The target was a putative XRE-family transcriptional regulator from Cyanophyceae.

Target sequence: MIKNNIKSLMEAQGLTRYRLWKDTKLNRETAYRLYDDPDYIPSKSVMECLWKTYRWQPAQYIFCIPEELTQQAV

Starting antibody Fv, numbered sequentially along each chain: VH: QVQLQQSGPGLVKPSQTLSLTCTVAGGPVRAAGYQSSWIRQPAGKGLEWIGRINHRGRTYYNPSLKSRVTISVDTSKNQFSLRLSSVTAEDTAVYYCARIWSVRGDLGLIMYVWGKGTTVTVSS VL: AIRMTQSPSSLSASVGDRVTITCQASQDISQYLNWYQQKPGKAPKLLIYVANLLATGVPSRFSGSGFGTDFTFTISSLQPEDIATYYCQQGYDSLITFGQGTKLEIK

The two are predicted to dock like this:
Amino acid sequence: MIKNNIKSLMEAQGLTRYRLWKDTKLNRETAYRLYDDPDYIPSKSVMECLWKTYRWQPAQYIFCIPEELTQQAV
Amino acid sequence: QVQLQQSGPGLVKPSQTLSLTCTVAGGPVRAAGYQSSWIRQPAGKGLEWIGRINHRGRTYYNPSLKSRVTISVDTSKNQFSLRLSSVTAEDTAVYYCARIWSVRGDLGLIMYVWGKGTTVTVSS
Amino acid sequence: AIRMTQSPSSLSASVGDRVTITCQASQDISQYLNWYQQKPGKAPKLLIYVANLLATGVPSRFSGSGFGTDFTFTISSLQPEDIATYYCQQGYDSLITFGQGTKLEIK
């Protein structure tokens, strides 16, 4: 699985979804989705926008996670 | 789907060495991004991390146990093991093995699969 | 070693209540905090990784937040099957540490 954790970086800086939208000038739906949807994978242009605005490297918010996150059966 | 099967004795005498083994099913014990770890829990108490071994064989141990702990991997049996020397009654606990996914090298260590636990009693 | 302090150590709540558990790290651990659930007599189970990402199959009533030193775990509407002890764990440092645990009971 590939996950986005932009929410974590925003919380570190006290950023709201509204502030992200205003700072990045992204489409409002896209800006809110970055925060709200960990399965949303931002495009190259969105990631470049985040770099220009906040200097976030993609490795800070894009993670590969094994599909097997299930505990063993009892 | 990776599963962990624990084995080892449930009763150990004081001053002896506790030896536990964890067999990995559904994947190789050694693979990039994966690590192996041991954790223990005395009855009614919290989780205490014992140590981990990464895919290159480097070990990291809880400083309070470091002088007595060895964690190793046997790739031919697809197993990893714990040895804890010179045990006392204070080592009585449930011992868990766990498989770690590391998000980036040795950062972002996630215990995503756990063994069922082995109850170990240290008693004369 | 990085100390992880959970609050409260225990709590009792009614079905349907919102439950909040906090975890504080003794130094900045970025987003590298995980939450585990341990039901009586069972091994721990991963619920949340990297501060706020849900493990596969974990109900959406569970959530996490935080960055740096202060982290929060929330159950939005407590269910009877949520009786367990909950642990935070930092995975930032080479030496892994757990919080002391929070025992959750139903009133």

All structures and binding effects described here were predicted by computation, not measured in a laboratory.

## Step 1: Around light-chain Gln31

The substitutions were heavy-chain Gly105 to Ser and light-chain Ser30 to Lys, Gln31 to Glu and Ala51 to Thr. Gln31 had hydrogen-bonded to target Asn5 and the Gln60 backbone and rested on Phe63. Ala51 had grazed target Ser8, while the others made no steady contact.

The variant was predicted to bind worse, so the starting design remained the template, the basis for further substitutions. No reliable pose emerged, and no single change could be blamed.

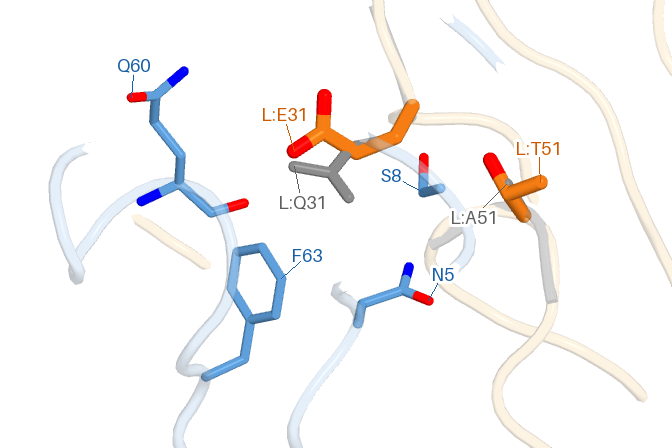
Light-chain Gln31 to Glu and Ala51 to Thr are overlaid on the earlier pose near target Asn5, Ser8, Gln60 and Phe63, with old side chains gray, new ones orange and target residues blue. Dashes in these pictures mark polar contacts in a single prediction; the text follows the consensus of the predictions, so the two can differ.

## Step 2: Light-chain Gln31 with CDR-H3

Light-chain Gln31, in CDR-L1 against target Asn5, Gln60 and Phe63, was changed to Met. Heavy-chain Ile100 to Val and Leu107 to Arg altered positions without steady target contact.

Predicted affinity rose sharply, and this became the template. Met31 traded the hydrogen bonds for packing against target Asn5, Ser8, Leu9 and Phe63, while heavy-chain Arg104 gained contact with target Ala59. A flexible, nonpolar side chain plausibly suited the Leu9 and Phe63 surface, although the heavy-chain substitutions, still without steady contacts, may also have contributed.

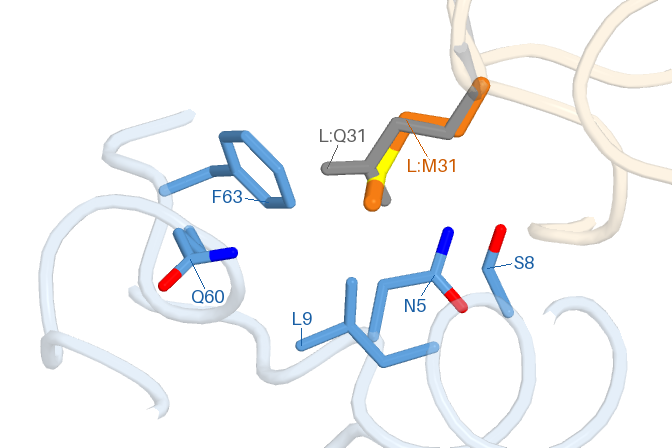
Light-chain Gln31 to Met is shown with target Asn5, Ser8, Leu9, Gln60 and Phe63.

## Step 3: Heavy-chain Tyr34 and other loop positions

This step combined heavy-chain Tyr34 to Trp, Gly57 to Arg and Gly105 to Pro with light-chain Ile29 to Val. Only Tyr34, in CDR-H1, had steadily touched the target, lying against Pro66 and hydrogen-bonding to Glu68.

The design ranked better, and all four substitutions were carried forward. Trp34 kept only the Pro66 contact, and the other new residues made no steady contact. Heavy-chain Val2 lost target Glu68, but heavy-chain Tyr112 gained packing against target Ile65 and Pro66 and a hydrogen bond to the Pro66 backbone. The broader Trp ring or a stiffer CDR-H3 may have helped, but neither was tested alone.

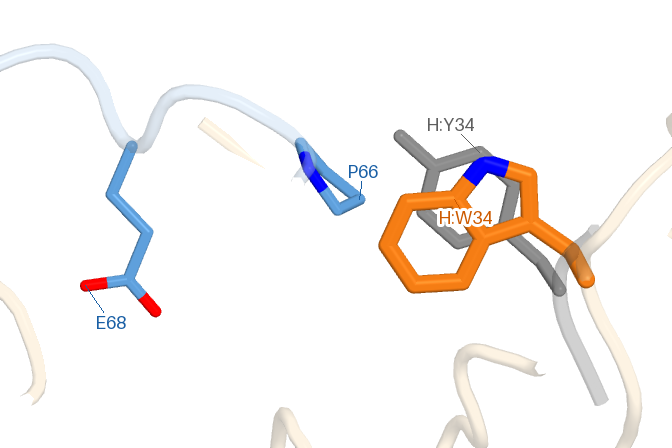
Heavy-chain Tyr34 to Trp is shown with target Pro66 and Glu68.

## Step 4: Three residues at the interface

Heavy-chain Trp34 to Tyr and Arg104 to Tyr accompanied light-chain Met31 to Asp. Trp34 had covered target Pro66, and Met31 the patch around Leu9. Arg104 had hydrogen-bonded to the target backbone at Ala59 and Ile62 and leaned on Ala59 and Phe63.

Together these were predicted to weaken binding greatly, and the template was kept. The complex could not be modelled with confidence, leaving each substitution's role unclear.

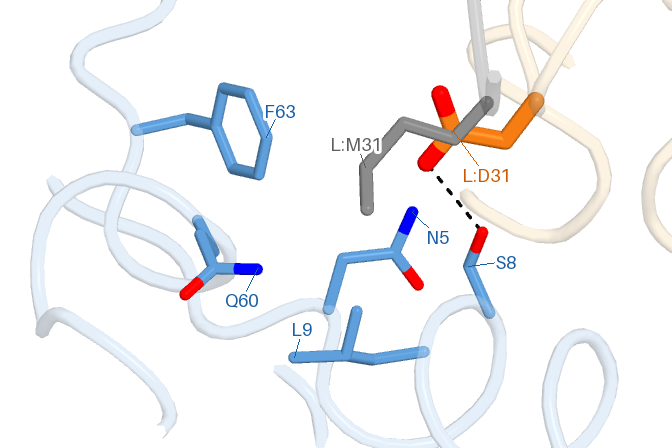
Light-chain Met31 to Asp is shown with target Asn5, Ser8, Leu9, Gln60 and Phe63.

## Step 5: Light-chain Met31

Light-chain Met31 to Asp was then made alone. Met31 had lain across target Asn5, Ser8, Leu9 and Phe63.

Predicted affinity fell, so Met stayed. Asp31 reached only target Ser8, to which it hydrogen-bonded. Among other shifts, heavy-chain Arg104 lost its packing against target Ala59 and Phe63. A short, charged side chain probably could not cover this partly hydrophobic patch.

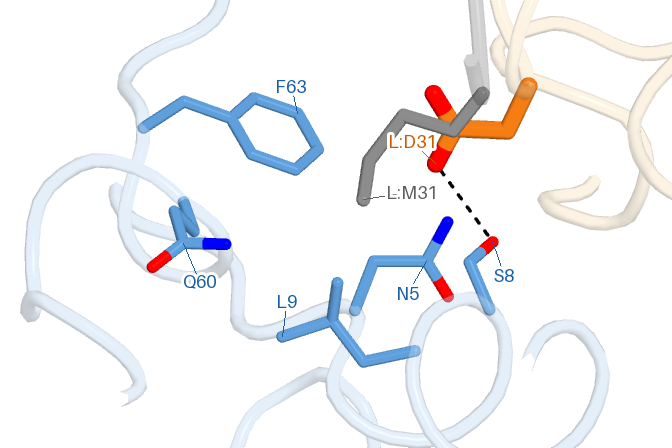
The single substitution of light-chain Met31 to Asp is shown with target Asn5, Ser8, Leu9, Gln60 and Phe63.

## Step 6: Light-chain Tyr49

Light-chain Tyr49 to Ile replaced a framework residue that had rested against target Ile65.

The variant ranked far worse and was dropped. The pose shifted, with Ile49 meeting target Leu69 instead, and heavy-chain Tyr112 lost both target Ile65 and its bond to the Pro66 backbone. Hydrophobicity alone apparently did not suffice; the reach and flat shape of the ring probably mattered.

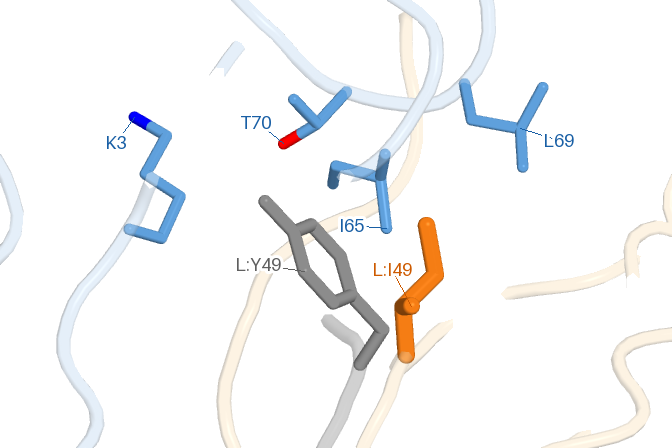
Light-chain Tyr49 to Ile is shown with target Lys3, Ile65, Leu69 and Thr70.

## Step 7: Contacts in both chains

Heavy-chain Trp34 to Met was combined with light-chain Met31 to Gln, Tyr49 to Glu and Leu53 to Trp. Trp34 had touched target Pro66, Met31 the Leu9 patch, Tyr49 target Ile65, and Leu53 target Asn5 and Pro38.

The predicted loss of affinity was large, and the template stood. No dependable pose was found. Placing a charge near target Ile65 may have hurt, but the effects could not be separated.

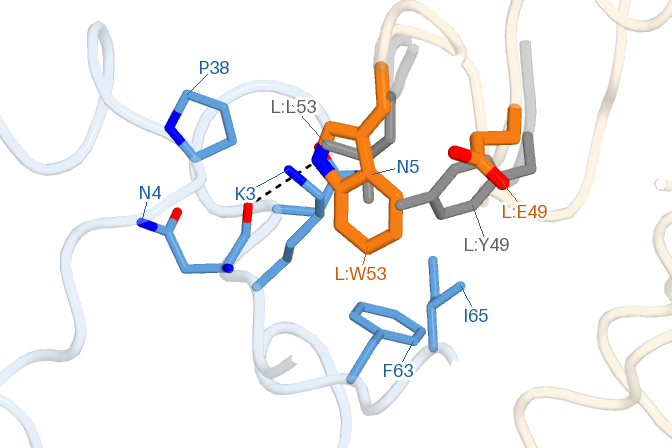
Light-chain Leu53 to Trp and Tyr49 to Glu are shown with target Asn5, Pro38, Phe63 and Ile65.

## Step 8: CDR-H3 with light-chain Thr56

Heavy-chain Trp101 to Leu, Val103 to Met and Tyr112 to Gly were joined by light-chain Thr56 to Leu. Trp101 had hydrogen-bonded to the target's Cys64 backbone and lain against Pro66. Val103 had touched target Phe63, Tyr112 had engaged Ile65 and Pro66, and Thr56 had only brushed Met1 and Glu68.

This design was predicted to bind far worse and was set aside. Its placement on the target was uncertain. Removing both aromatic rings from beside target Pro66 was a plausible but unproven cause.

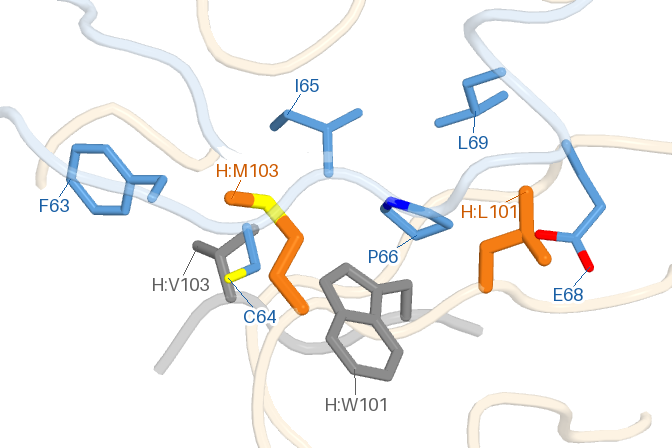
Heavy-chain Trp101 to Leu and Val103 to Met are shown with target Phe63, Cys64, Ile65 and Pro66.

## Step 9: Heavy-chain Arg104

Heavy-chain Arg104 to Tyr was now made alone in CDR-H3. Arg104 had bonded to the backbone of target Ala59 and Ile62, besides contacting Ala59 and Phe63.

Predicted affinity dropped steeply, and Arg was retained. In a shifted pose, Tyr104 kept only a hydrogen bond to the Ala59 backbone, and light-chain Met31 lost target Phe63. Arginine's flexible chain and multiple donors probably bridged backbone carbonyls in a way that one hydroxyl could not. This substitution may also have explained much of the loss in step 4.

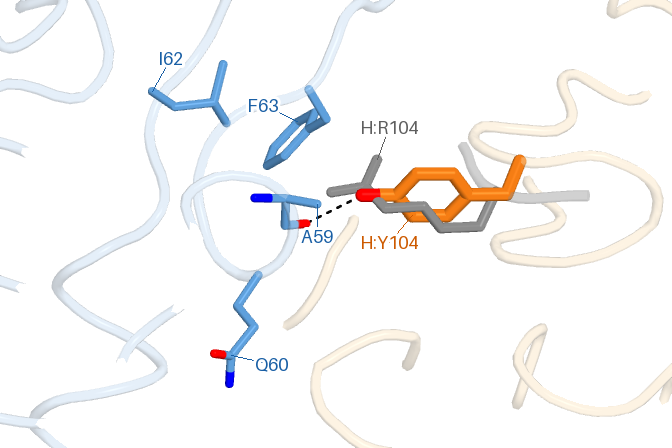
Heavy-chain Arg104 to Tyr is shown with target Ala59, Gln60, Ile62 and Phe63.

## Step 10: Heavy-chain Tyr112

Heavy-chain Tyr112 to Lys changed a CDR-H3 residue that had lain against target Ile65 and Pro66 and hydrogen-bonded to the Pro66 backbone.

It was predicted to weaken binding considerably, so Tyr remained. Lys112 held only the Pro66 packing and made no salt bridge to nearby target Glu68. The site seemed to need a broad ring with a well-placed hydroxyl more than a positive charge.

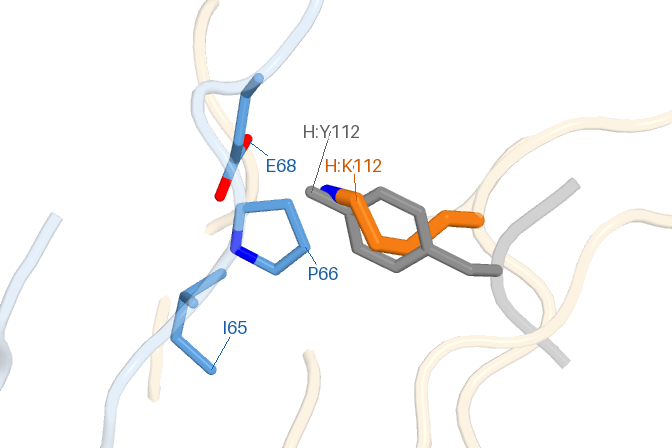
Heavy-chain Tyr112 to Lys is shown with target Ile65, Pro66 and Glu68.

## Step 11: Heavy-chain Trp101 with the CDR-L2 region

The substitutions were heavy-chain Trp101 to Gln and light-chain Tyr49 to Ile, Val50 to His and Leu53 to Val. Trp101 had engaged target Cys64 and Pro66, Tyr49 had met Ile65, and Leu53 had touched Asn5 and Pro38. The Val50 backbone had hydrogen-bonded to target Asn5.

The combination ranked far worse and was discarded. It yielded no trustworthy pose. Tyr49 to Ile had been costly alone, so little could be inferred about the others.

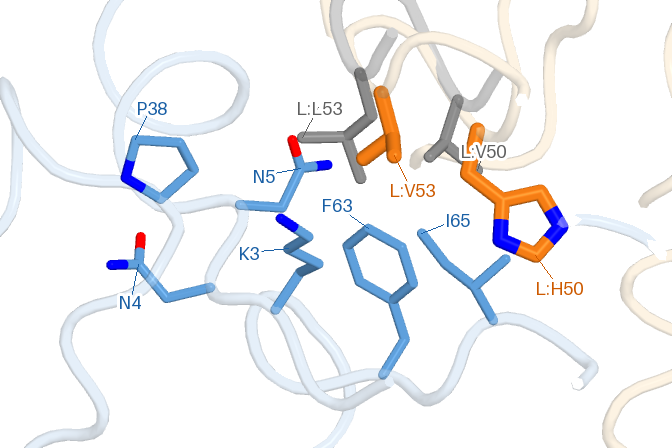
Light-chain Leu53 to Val and Val50 to His are shown with target Asn5, Pro38, Phe63 and Ile65.

## Step 12: Heavy-chain Trp101

Heavy-chain Trp101 to Tyr exchanged one aromatic residue for another in CDR-H3. Trp101 had bonded to the target's Cys64 backbone and covered Pro66.

Predicted affinity fell a long way, leaving the template unchanged. Tyr101 kept both interactions and added target Ile65, but the pose moved. Heavy-chain Tyr112 lost target Ile65 and its bond to Pro66, and heavy-chain Arg104 lost its packing against target Ala59. The indole probably made the Cys64 bond in a geometry that better suited these neighbors.

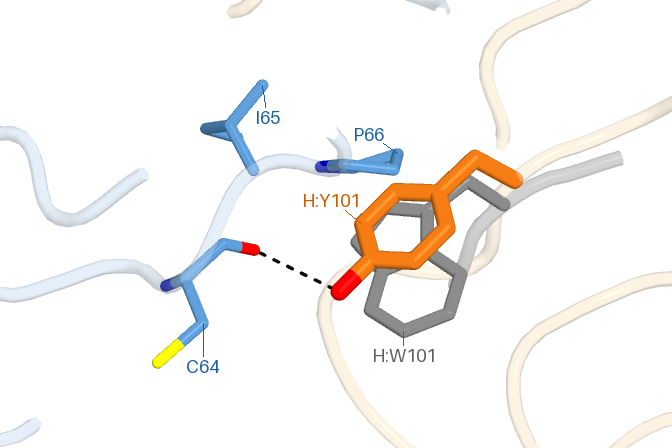
Heavy-chain Trp101 to Tyr is shown with target Cys64, Ile65 and Pro66.

## Step 13: Three positions in CDR-L2

Light-chain Asn52 to Gln, Leu53 to Arg and Thr56 to Val came together. Asn52 had hydrogen-bonded to target Asn5, Leu53 had rested on Asn5 and Pro38, and Thr56 had skimmed Met1 and Glu68.

The variant was predicted to bind much worse and was not kept. No convincing pose was obtained. Longer side chains may have crowded target Asn5, though no substitution was isolated.

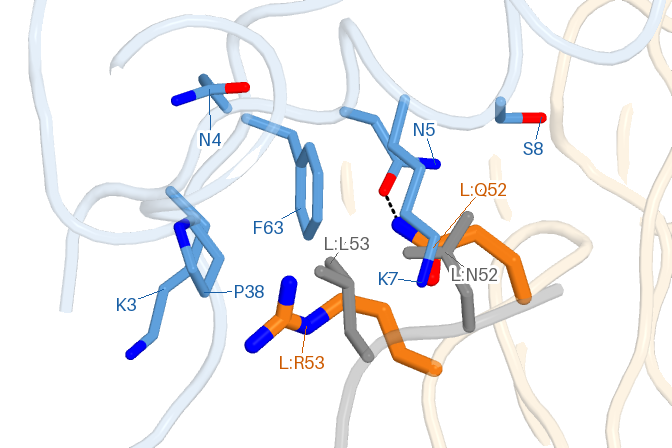
Light-chain Leu53 to Arg and Asn52 to Gln are shown with target Lys3, Asn5, Lys7 and Pro38.

## Step 14: Light-chain Val50

Light-chain Val50 to Leu altered a CDR-L2 residue whose only steady contact in the template was a hydrogen bond from its backbone to target Asn5.

The substitution was predicted to strengthen binding and entered the template. Leu50 preserved that bond and also reached target Phe63. Its extra length probably allowed better hydrophobic packing against the ring.

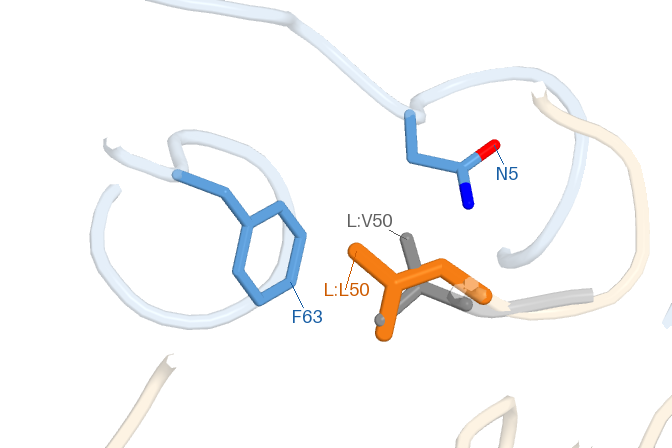
Light-chain Val50 to Leu is shown with target Asn5 and Phe63.

## Step 15: Light-chain Asn52

Light-chain Asn52 to Ser shortened a CDR-L2 residue that had hydrogen-bonded to target Asn5.

The design ranked worse, and Asn stayed. Ser52 still bonded to Asn5 and also touched target Lys7, so the contacts did not explain the result.

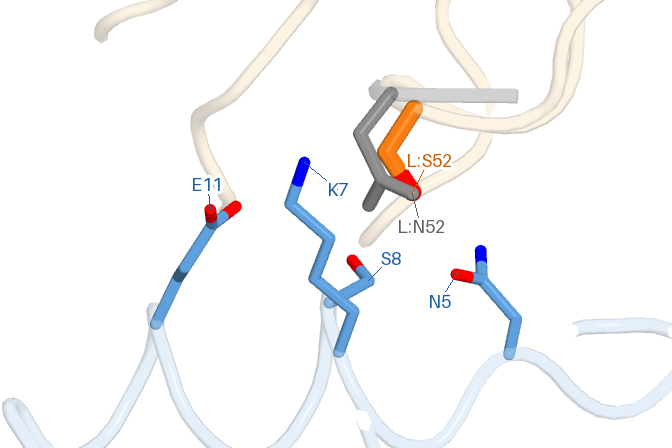
Light-chain Asn52 to Ser is shown with target Asn5, Lys7, Ser8 and Glu11.

## What the predictions favored

The best design came from step 14 and was predicted to bind far better than the start, with a confidently modelled interface. It carried heavy-chain Tyr34 to Trp, Gly57 to Arg, Ile100 to Val, Gly105 to Pro and Leu107 to Arg, plus light-chain Ile29 to Val, Gln31 to Met and Val50 to Leu.

Its sequence was: VH: QVQLQQSGPGLVKPSQTLSLTCTVAGGPVRAAGWQSSWIRQPAGKGLEWIGRINHRRRTYYNPSLKSRVTISVDTSKNQFSLRLSSVTAEDTAVYYCARVWSVRPDRGLIMYVWGKGTTVTVSS VL: AIRMTQSPSSLSASVGDRVTITCQASQDVSMYLNWYQQKPGKAPKLLIYLANLLATGVPSRFSGSGFGTDFTFTISSLQPEDIATYYCQQGYDSLITFGQGTKLEIK

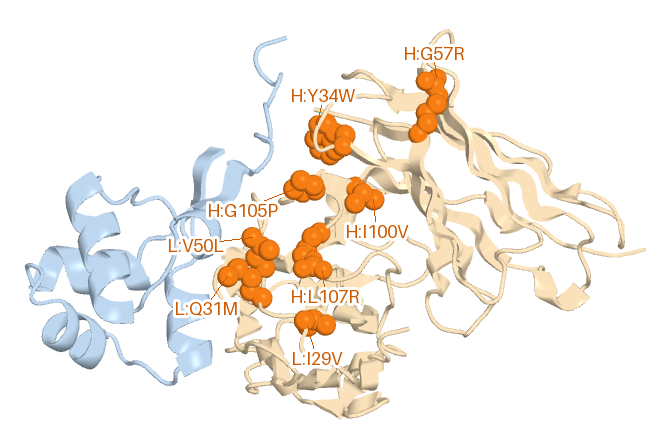
The whole final complex shows the target in pale blue and the binder in pale orange, with side chains that differ from the start as orange spheres.

Around target Leu9 and Phe63, the predictions favored nonpolar side chains with enough reach, namely light-chain Met31 and Leu50, with heavy-chain Val103 alongside. Around target Ile65 and Pro66 they favored aromatic rings: heavy-chain Trp101 and Tyr112, light-chain Tyr49 and, less certainly, heavy-chain Trp34.

The target's exposed backbone called for well-placed hydrogen-bond donors, with heavy-chain Arg104 at Ala59 and Ile62, Trp101 at Cys64 and Tyr112 at Pro66. Target Asn5 was held by light-chain Asn52 and the Leu50 backbone, with Leu53 lying against it.

The changes to avoid, according to these predictions, were an acidic residue at light-chain position 31, a shorter side chain at light-chain 52, and replacement of heavy-chain Arg104 or the central aromatic residues, where even Trp101 to Tyr was costly.